Side-chain changes in an antibody Fv designed against a molybdopterin synthase sulfur carrier subunit

The target was the molybdopterin synthase sulfur carrier subunit of an unclassified Phenylobacterium.

Target sequence: MTTTACAPPRPAGLPSAALHVLFFGKVADQFGRSLHLVIPPQGCPLSAVKSALADLVDGGAQALSASGVRAAVAQELVLDDTAWVRPGQEVAFFSAFSGG

Starting Fv, numbered sequentially along each chain: VH: EVQLQQSGPELVQPGASVKISCKTSGYTIDEHFTHWVKQSHGKSLEWIGGIFEAIKIISYKQSFKDKATLTVDKSSSTAYMELNSLTSEDSAVYYCATEDLKYWGQGTLVTVSA VL: DILLTQSPAILSVSPGERVSFSCRASQSVRDELHWFQQRINGSPRLLIEYATNLESGIPSRFSGSGSGTDFTLTINSVESEDIADYYCQQSYQIPLTFGSGTKLEIK

Modelled complex:
């Protein structure tokens, strides 16, 4: 099994595969409402997506690991970070079940 | 301030359907997960499911998958739950609640006549 | 589904007494256990989120403790306004589940 780490969007060039990432609630304060992330053509685990996102902004890792932050991949709630993500899918992060 | 206002009580016959509304203010209904909860008289609370319209997620407890249908109308800021094929076991108070379960509607009593 | 077992079913106490409510989960929910109060004819009211975090506006006589499978809600000195049913709820796993509840009565 070969797993390639996800990477942030590159400058204008030849990105081969992209993941649309959406943010809602408090995580949007850190990341904005959306961005694109370049990922391997075969996909990667959600944990790799979170690692790549954590490197993009100050406080990103803390925002994504905060209590009550949930993820969805391709319109399904995920229980953990092992969920596989493929190019062309949509990943959403949002605050749920948290009062703050 | 977040507020959820539910439609009024329903008295219905077995086999009928009802549609309960949950109108929200101070809450962007389509960009948040909205919960629905059942409480039979004198019993505990039972999660029915929830909906996050902006990302097209609808999640149901398995026992409610064929009983309940959740929708959201973002233009009116209203969530809906439709219950079909009603039996006396569906008589309960039904609540909508915000994603953090901090704000709840006042409840909608559904009574299915024998 | 994660079963939450609350005990006892009924607590009868005098005003000013300390009371504790027990909630046991059928598997670890880590800290994702929350407490609700429901007065007669009222909607549920969130008291404590994530086992120990007191919600804004909730009196400081309420506190929560525990993690994993065993959780406790405590009222340090019961007041008459605390007469209600109390429920625990877990958010670790879908479906969300609630405990069977503990009724608090004043003698």
């Amino acid at each position: 099994m070969t797993t390639t780490a996800c990477a942030p969007p590159r400058p204008a060039g030849l990105p081969s595969a992209a993941l649309h990432v959406l943010f809602f609630g408090k995580v949007a304060d850190q990341f904005g409402r959306s961005l694109h992330l370049v990922i391997p053509p075969q996909g990667c685990p959600l944990s790799a997506v979170k690692s790549a996102l954590a490197d993009l902004v100050d406080g990103g890792a803390q925002a994504l690991s905060a209590s009550g932050v949930r993820a969805a991949v391709a319109q399904e709630l995920v229980l953990d970070d092992t969920a596989w993500v493929r190019p062309g899918q949509e990943v959403a992060f949002f605050s749920a079940f948290s009062g703050g | 301030e977040v507020q959820l206002q539910q439609s009024g009580p329903e008295l219905v016959q077995p086999g009928a359907s009802v549609k309960i509304s949950c109108k929200t203010s101070g809450y962007t209904i389509d960009e948040h997960f909205t919960h629905w909860v059942k409480q039979s008289h004198g019993k505990s609370l039972e999660w029915i499911g929830g909906i996050f319209e902006a990302i097209k997620i609808i999640s149901y407890k398995q026992s409610f998958k064929d009983k309940a249908t959740l929708t959201v109308d973002k233009s009116s800021s209203t969530a809906y739950m439709e219950l079909n094929s009603l039996t006396s076991e569906d008589s309960a108070v039904y609540y909508c609640a915000t994603e953090d379960l901090k704000y709840w509607g006042q409840g909608t009593l559904v009574t299915v006549s024998a | 589904d994660i079963l939450l077992t609350q005990s006892p079913a009924i607590l009868s106490v005098s005003p000013g007494e300390r009371v504790s409510f027990s909630c046991r989960a059928s598997q670890s929910v880590r800290d994702e256990l929350h407490w609700f109060q429901q007065r007669i004819n009222g909607s549920p009211r969130l008291l404590i989120e994530y086992a120990t975090n007191l919600e804004s506006g909730i009196p400081s006589r309420f506190s929560g403790s525990g993690s994993g499978t065993d959780f406790t809600l405590t009222i340090n000195s019961v007041e008459s306004e605390d007469i209600a049913d109390y429920y625990c709820q877990q958010s670790y796993q879908i479906p969300l589940t609630f405990g069977s509840g503990t009724k608090l009565e004043i003698k």

All structures and effects described here were computed from models of the binding interface, not measured.

In trial 1, heavy-chain E99M/D100G with light-chain L96F was predicted to boost binding over the starting design. The new side chains only grazed target A96 to G99, and position 99 lost its backbone hydrogen bond to target F97. However, heavy-chain L101 and light-chain H34 replaced heavy-chain H35 against F97, and heavy-chain F33 reached target F94. Removing acidic CDR-H3 residues may have helped this uncharged loop settle. The variant became the template, the best design so far and the basis for further changes.

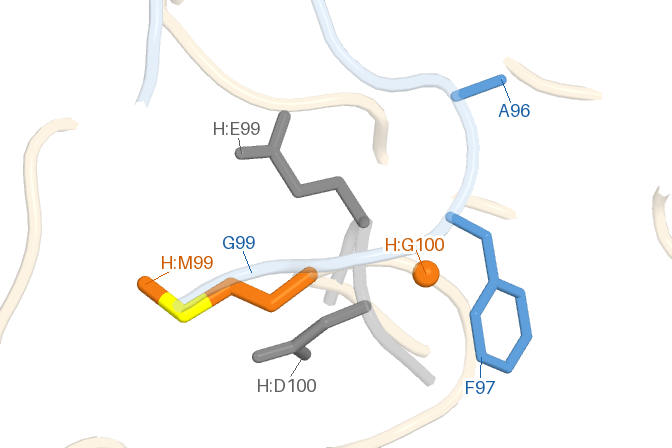
Heavy-chain E99M/D100G near target A96, F97 and G99, with the old binder laid onto the new pose, old side chains gray, new ones orange and target residues blue. Each close-up shows one of several predicted models, with close polar atoms joined by dashes; the discussion ignores those that don't recur across predictions.

Trial 2 combined heavy-chain F33S with light-chain E49D/Y92H, and predicted binding was essentially unchanged. The small serine gave up the CDR-H1 packing on target F94 and A96. Possibly in compensation, light-chain D49 rested against target F97 and light-chain E55 hydrogen-bonded to the backbone of target G100. The template was kept.

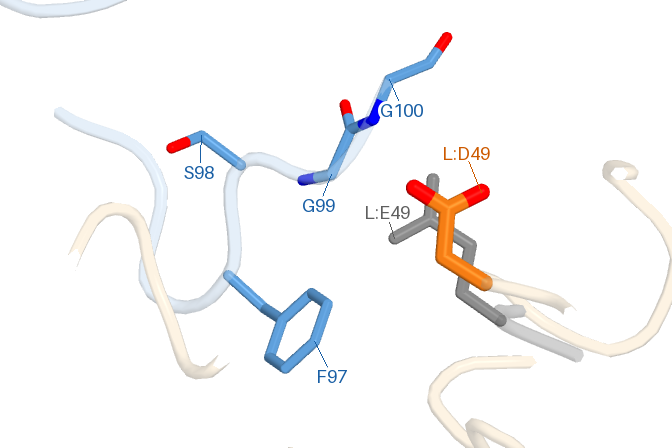
Light-chain E49D beside target F97, S98, G99 and G100.

Heavy-chain F52I/K56Q/I57L, in trial 3, ranked lower than the template. Within CDR-H2, F52 had spanned target F24 and F94, whereas isoleucine reached only F24. L57 exchanged target A72, Q75 and L77 for F94, and Q56 added a hydrogen bond to Q75. That bond apparently could not make up for the lost nonpolar packing.

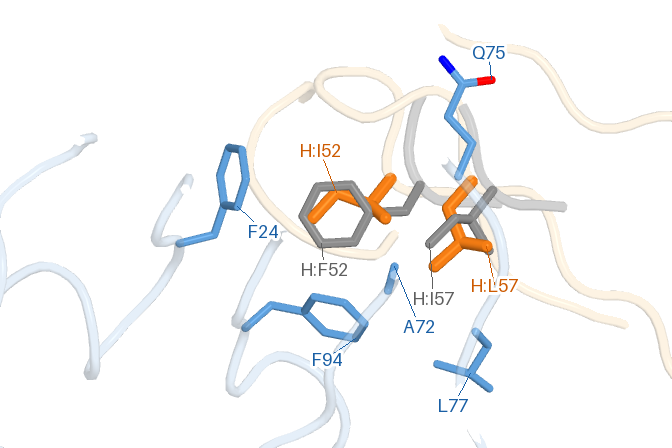
Heavy-chain I57L and F52I with target F24, A72, Q75, L77 and F94.

In trial 4, heavy-chain F33I/L101F with light-chain F96L came out level with the template in the prediction and was not adopted. Heavy-chain I33 still covered target F94 and A96, and F101 still met target F97, while light-chain position 96 lost an already marginal contact. These swaps among hydrophobic residues largely preserved the packing.

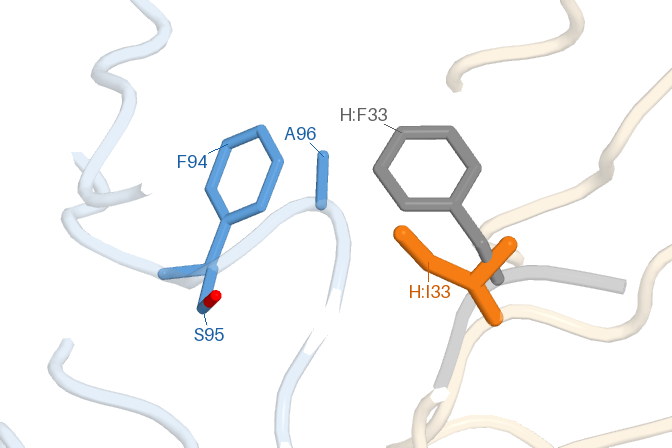
Heavy-chain F33I next to target F94, S95 and A96.

Trial 5 introduced heavy-chain E31A/I55L and light-chain D31T, which were predicted to diminish binding sharply. No reliable pose emerged, leaving only the old contacts as clues. Heavy-chain E31 had formed a salt bridge with target R33, which alanine cannot do, and I55 had fitted against target F24, A92 and F94. Light-chain D31 had hydrogen-bonded to target S67.

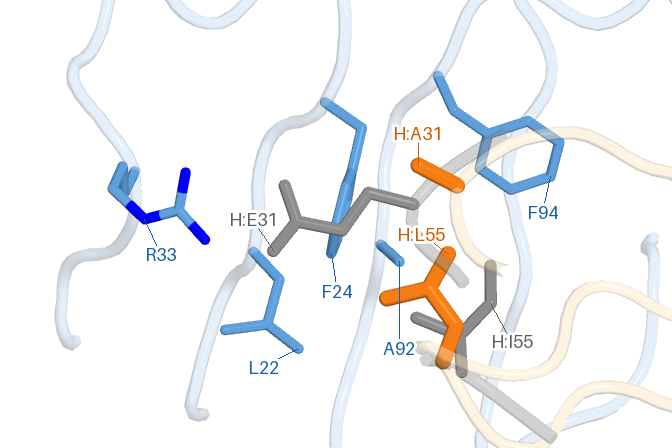
Heavy-chain I55L and E31A with target L22, F24, R33, A92 and F94.

With heavy-chain E53D/M99E/G100H in trial 6, predicted binding was reduced. Position 53 made no stable contact before or after. In CDR-H3, E99 hydrogen-bonded to target S98 and H100 lay against target F97, so the added contacts did not explain the decline. The restored charge at 99 or the loss of glycine's flexibility at 100 may have been costly.

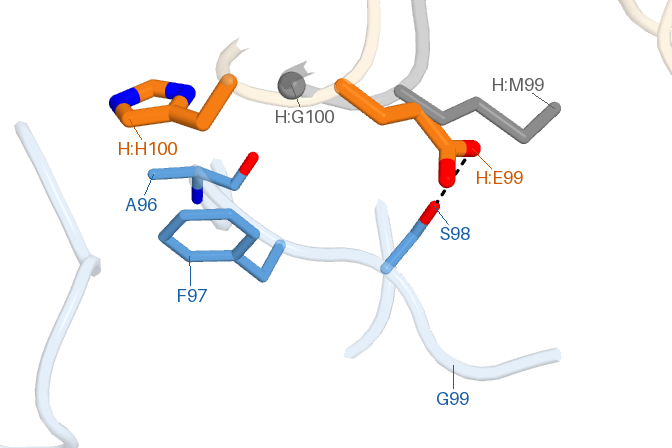
Heavy-chain G100H and M99E alongside target A96, F97, S98 and G99.

Trial 7 made the single change heavy-chain A54R, which came out ahead in the prediction and became the template. Like alanine, arginine touched target F24, but it also brought a positive charge near target R33. Its long aliphatic stem may have covered the ring well enough to outweigh any repulsion.

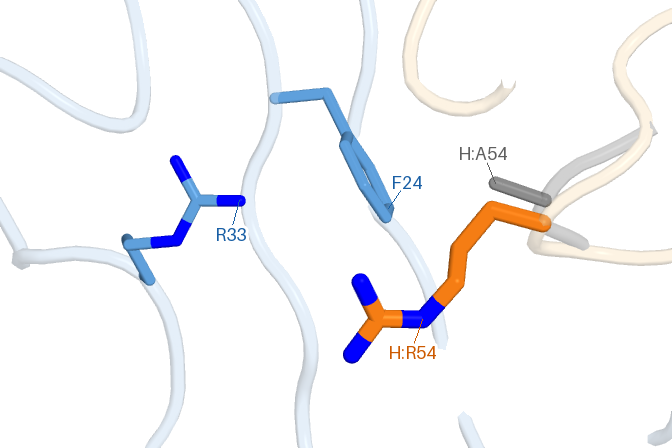
Heavy-chain A54R near target F24 and R33.

In trial 8, heavy-chain F33M/I55G/M99Y ranked lower. Glycine left only a trace of the packing of I55 on target F24, A92 and F94, and heavy-chain E31 and K56 lost their contacts, including the salt bridge. M33 traded target A96 for L77, Y99 met target G99, and heavy-chain I58 gained a backbone hydrogen bond to target Q75. Uncovering the hydrophobic strand surface was a plausible cause.

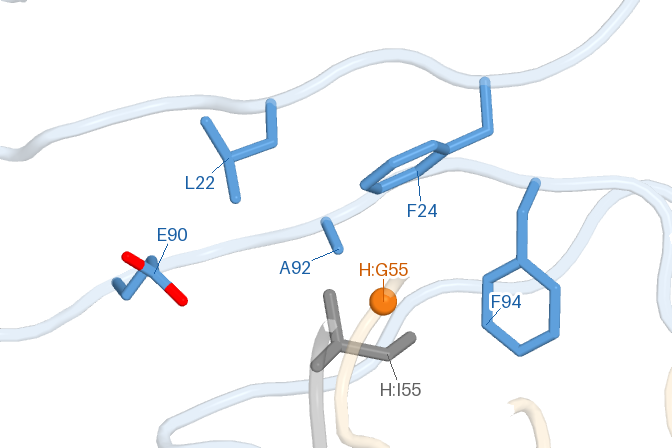
Heavy-chain I55G with target L22, F24, E90, A92 and F94.

Heavy-chain F33I/F52L with light-chain F96L, in trial 9, fell far behind in the prediction. Heavy-chain L52 kept target F24 but lost F94, and both heavy-chain I33 and light-chain L96 let go of target A96. Heavy-chain E31 and I57 also lost packing. Because F33I and F96L had been tolerated in trial 4, F52L was the likelier cause, though the background differed.

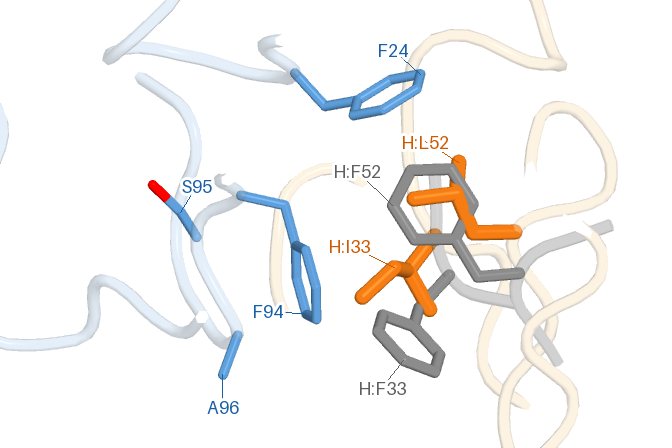
Heavy-chain F33I and F52L facing target F24, F94, S95 and A96.

Trial 10 tested heavy-chain F52W/S59D/G100R, and predicted binding was greatly reduced, with no trustworthy pose. Tryptophan may have been too large for the space beside target F24 and F94, or arginine may have crowded target F97 and S98, which glycine had only brushed. S59D also placed a charge where serine had skimmed the nonpolar target L77.

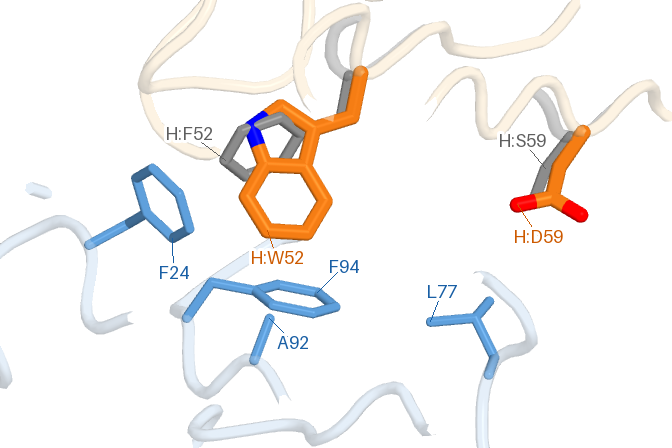
Heavy-chain F52W and S59D, laid onto the earlier design's pose, with target F24, L77, A92 and F94.

In trial 11, heavy-chain E31K/F52I with light-chain E49T ranked far lower, and the complex could not be modelled with confidence. E31K reversed the charge that had paired with target R33, while F52I removed the ring between target F24 and F94. Either could have mattered more than the light-chain framework change, since E49 had been only a peripheral contact.

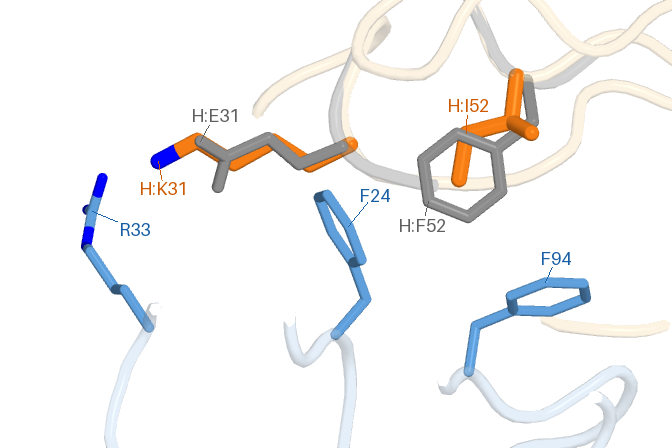
Heavy-chain E31K and F52I with target F24, R33 and F94.

Heavy-chain R54G alone, in trial 12, was predicted to diminish binding. Glycine relieved the like-charge pairing with target R33 but lost contact with target F24, while light-chain E49 picked up target G99. Arginine had now outranked both alanine and glycine, suggesting that covering F24 mattered more than the nearby charge.

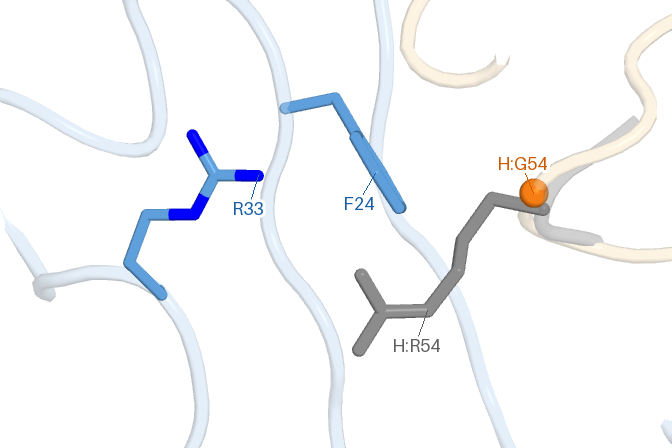
Heavy-chain R54G beside target F24 and R33.

Trial 13 paired heavy-chain F52L/K102Q with light-chain R30K and came out behind in the prediction. Leucine at 52 again failed to reach target F94, and the other changed positions made little or no contact. Heavy-chain R54 gained target L22 and a salt bridge with target E90, but heavy-chain E31 and light-chain Y50 lost packing. The missing ring at 52 seemed the most likely cause.

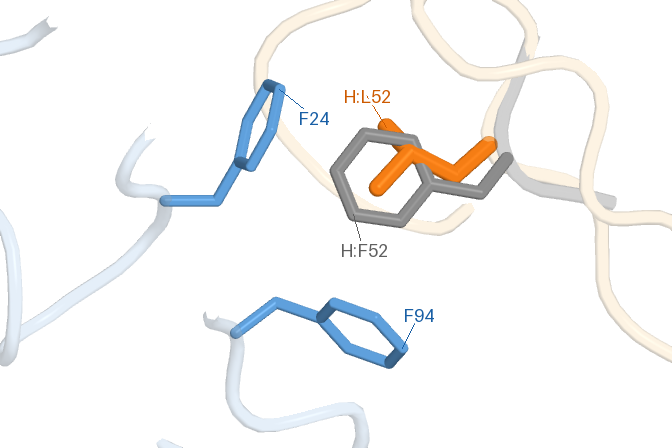
Heavy-chain F52L near target F24 and F94.

For heavy-chain G100E with light-chain H34K/F96Y, in trial 14, predicted binding was strongly reduced. The pose shifted, with heavy-chain E100 against target A96 and light-chain Y96 displaced from A96 toward target R70. In CDR-L3, S91 lost its packing on target F97 and Y92 its backbone hydrogen bond to R70. New charges near the hydrophobic F97 may have unsettled this region.

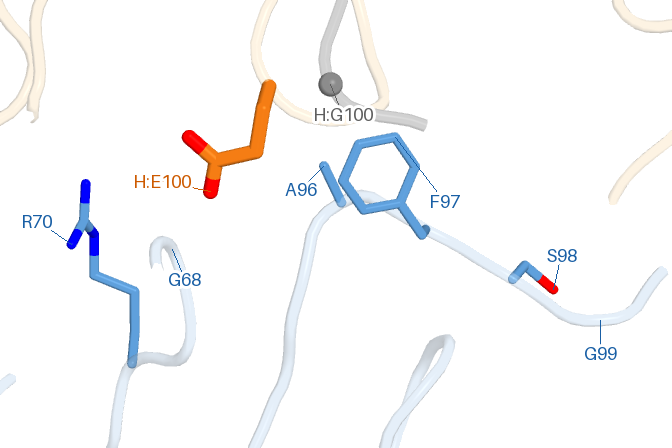
Heavy-chain G100E with target G68, R70, A96, F97, S98 and G99.

In trial 15, heavy-chain F33I/I57L/L101F ranked higher and became the template. I33 retained target F94 and A96, added S98 and G99, and formed a backbone hydrogen bond with S98. L57 moved from target A72 and Q75 to E76 and F94 while keeping L77, and F101 firmed up a faint contact with target F97. Heavy-chain E31 and light-chain Y50 lost some packing. Each change had appeared earlier without a gain, so the benefit probably depended on the combination and its background.

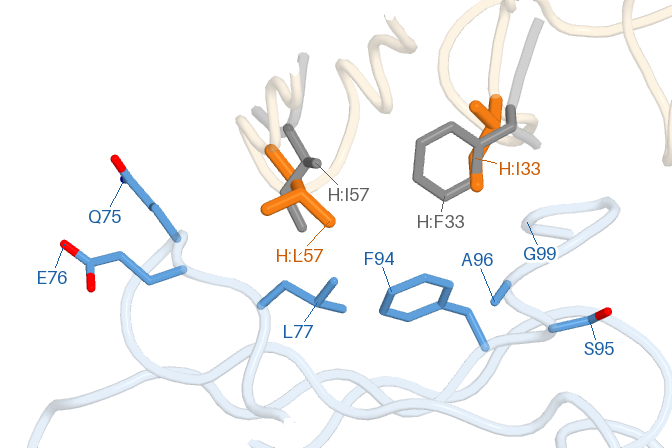
Heavy-chain I57L and F33I among target Q75, E76, L77, F94, S95, A96 and G99.

Trial 16, heavy-chain K56Q with light-chain E49Y/S91Y, was predicted to diminish binding severely and gave no dependable pose. Light-chain S91 had sat against target F97 while its backbone hydrogen-bonded to target R70, a spot that may have had no room for tyrosine. Light-chain Y49 added further bulk near F97, and heavy-chain K56Q altered the residue resting on target Q75.

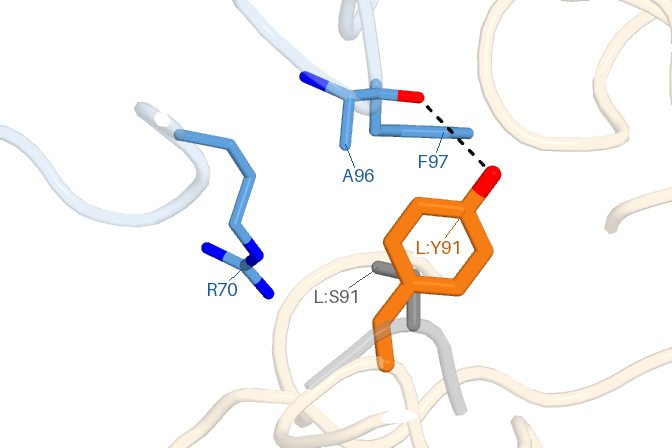
Light-chain S91Y with target R70, A96 and F97.

In trial 17, heavy-chain I33V/I55V with light-chain D31S came out far behind in the prediction. Heavy-chain V33 kept only target F94, losing the packing and backbone hydrogen bond along the target's C-terminal loop, and V55 no longer reached F94. Light-chain S31 lost the hydrogen bond to target S67. Each side chain was smaller, and the losses probably added up.

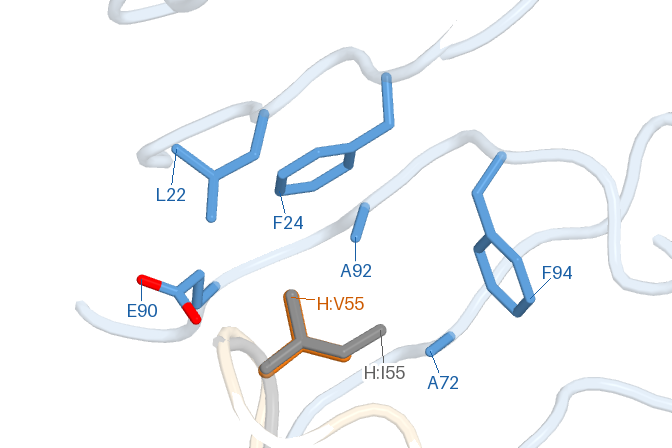
Heavy-chain I55V with target L22, F24, A72, E90, A92 and F94.

The best design was that of trial 15, carrying heavy-chain F33I/A54R/I57L/E99M/D100G/L101F and light-chain L96F. It ranked far higher than the start, and its interface was predicted with moderate confidence.

Final Fv: VH: EVQLQQSGPELVQPGASVKISCKTSGYTIDEHITHWVKQSHGKSLEWIGGIFERIKLISYKQSFKDKATLTVDKSSSTAYMELNSLTSEDSAVYYCATMGFKYWGQGTLVTVSA VL: DILLTQSPAILSVSPGERVSFSCRASQSVRDELHWFQQRINGSPRLLIEYATNLESGIPSRFSGSGSGTDFTLTINSVESEDIADYYCQQSYQIPFTFGSGTKLEIK

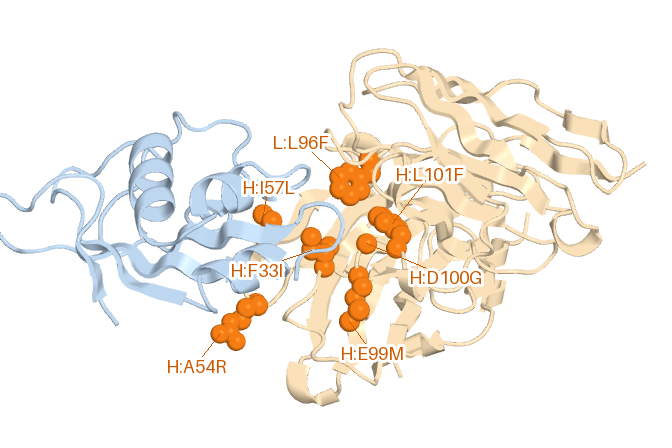
The final complex, with the target pale blue, the binder pale orange and side chains that differ from the start shown as orange spheres.

Overall, the predictions favored hydrophobic cover of target F24, A92, F94 and L77 by heavy-chain F52, I55 and L57, with a long side chain, arginine, at 54. Only position 54 was varied alone, so the other preferences rest on combined changes. Along the target's C-terminal loop, the predictions favored heavy-chain I33, an uncharged M99 and G100, and an enclosure for target F97 made of heavy-chain F101 and light-chain H34, Y50 and a small S91. The best design also kept acidic residues at heavy-chain 31, facing target R33, and light-chain 31, facing target S67, along with CDR-L3 backbone hydrogen bonds to target R70. The changes to avoid, by these predictions, were replacing heavy-chain F52 or I55, shortening heavy-chain R54, removing those acids, and putting charge or bulk at heavy-chain 100 or bulk at light-chain 91.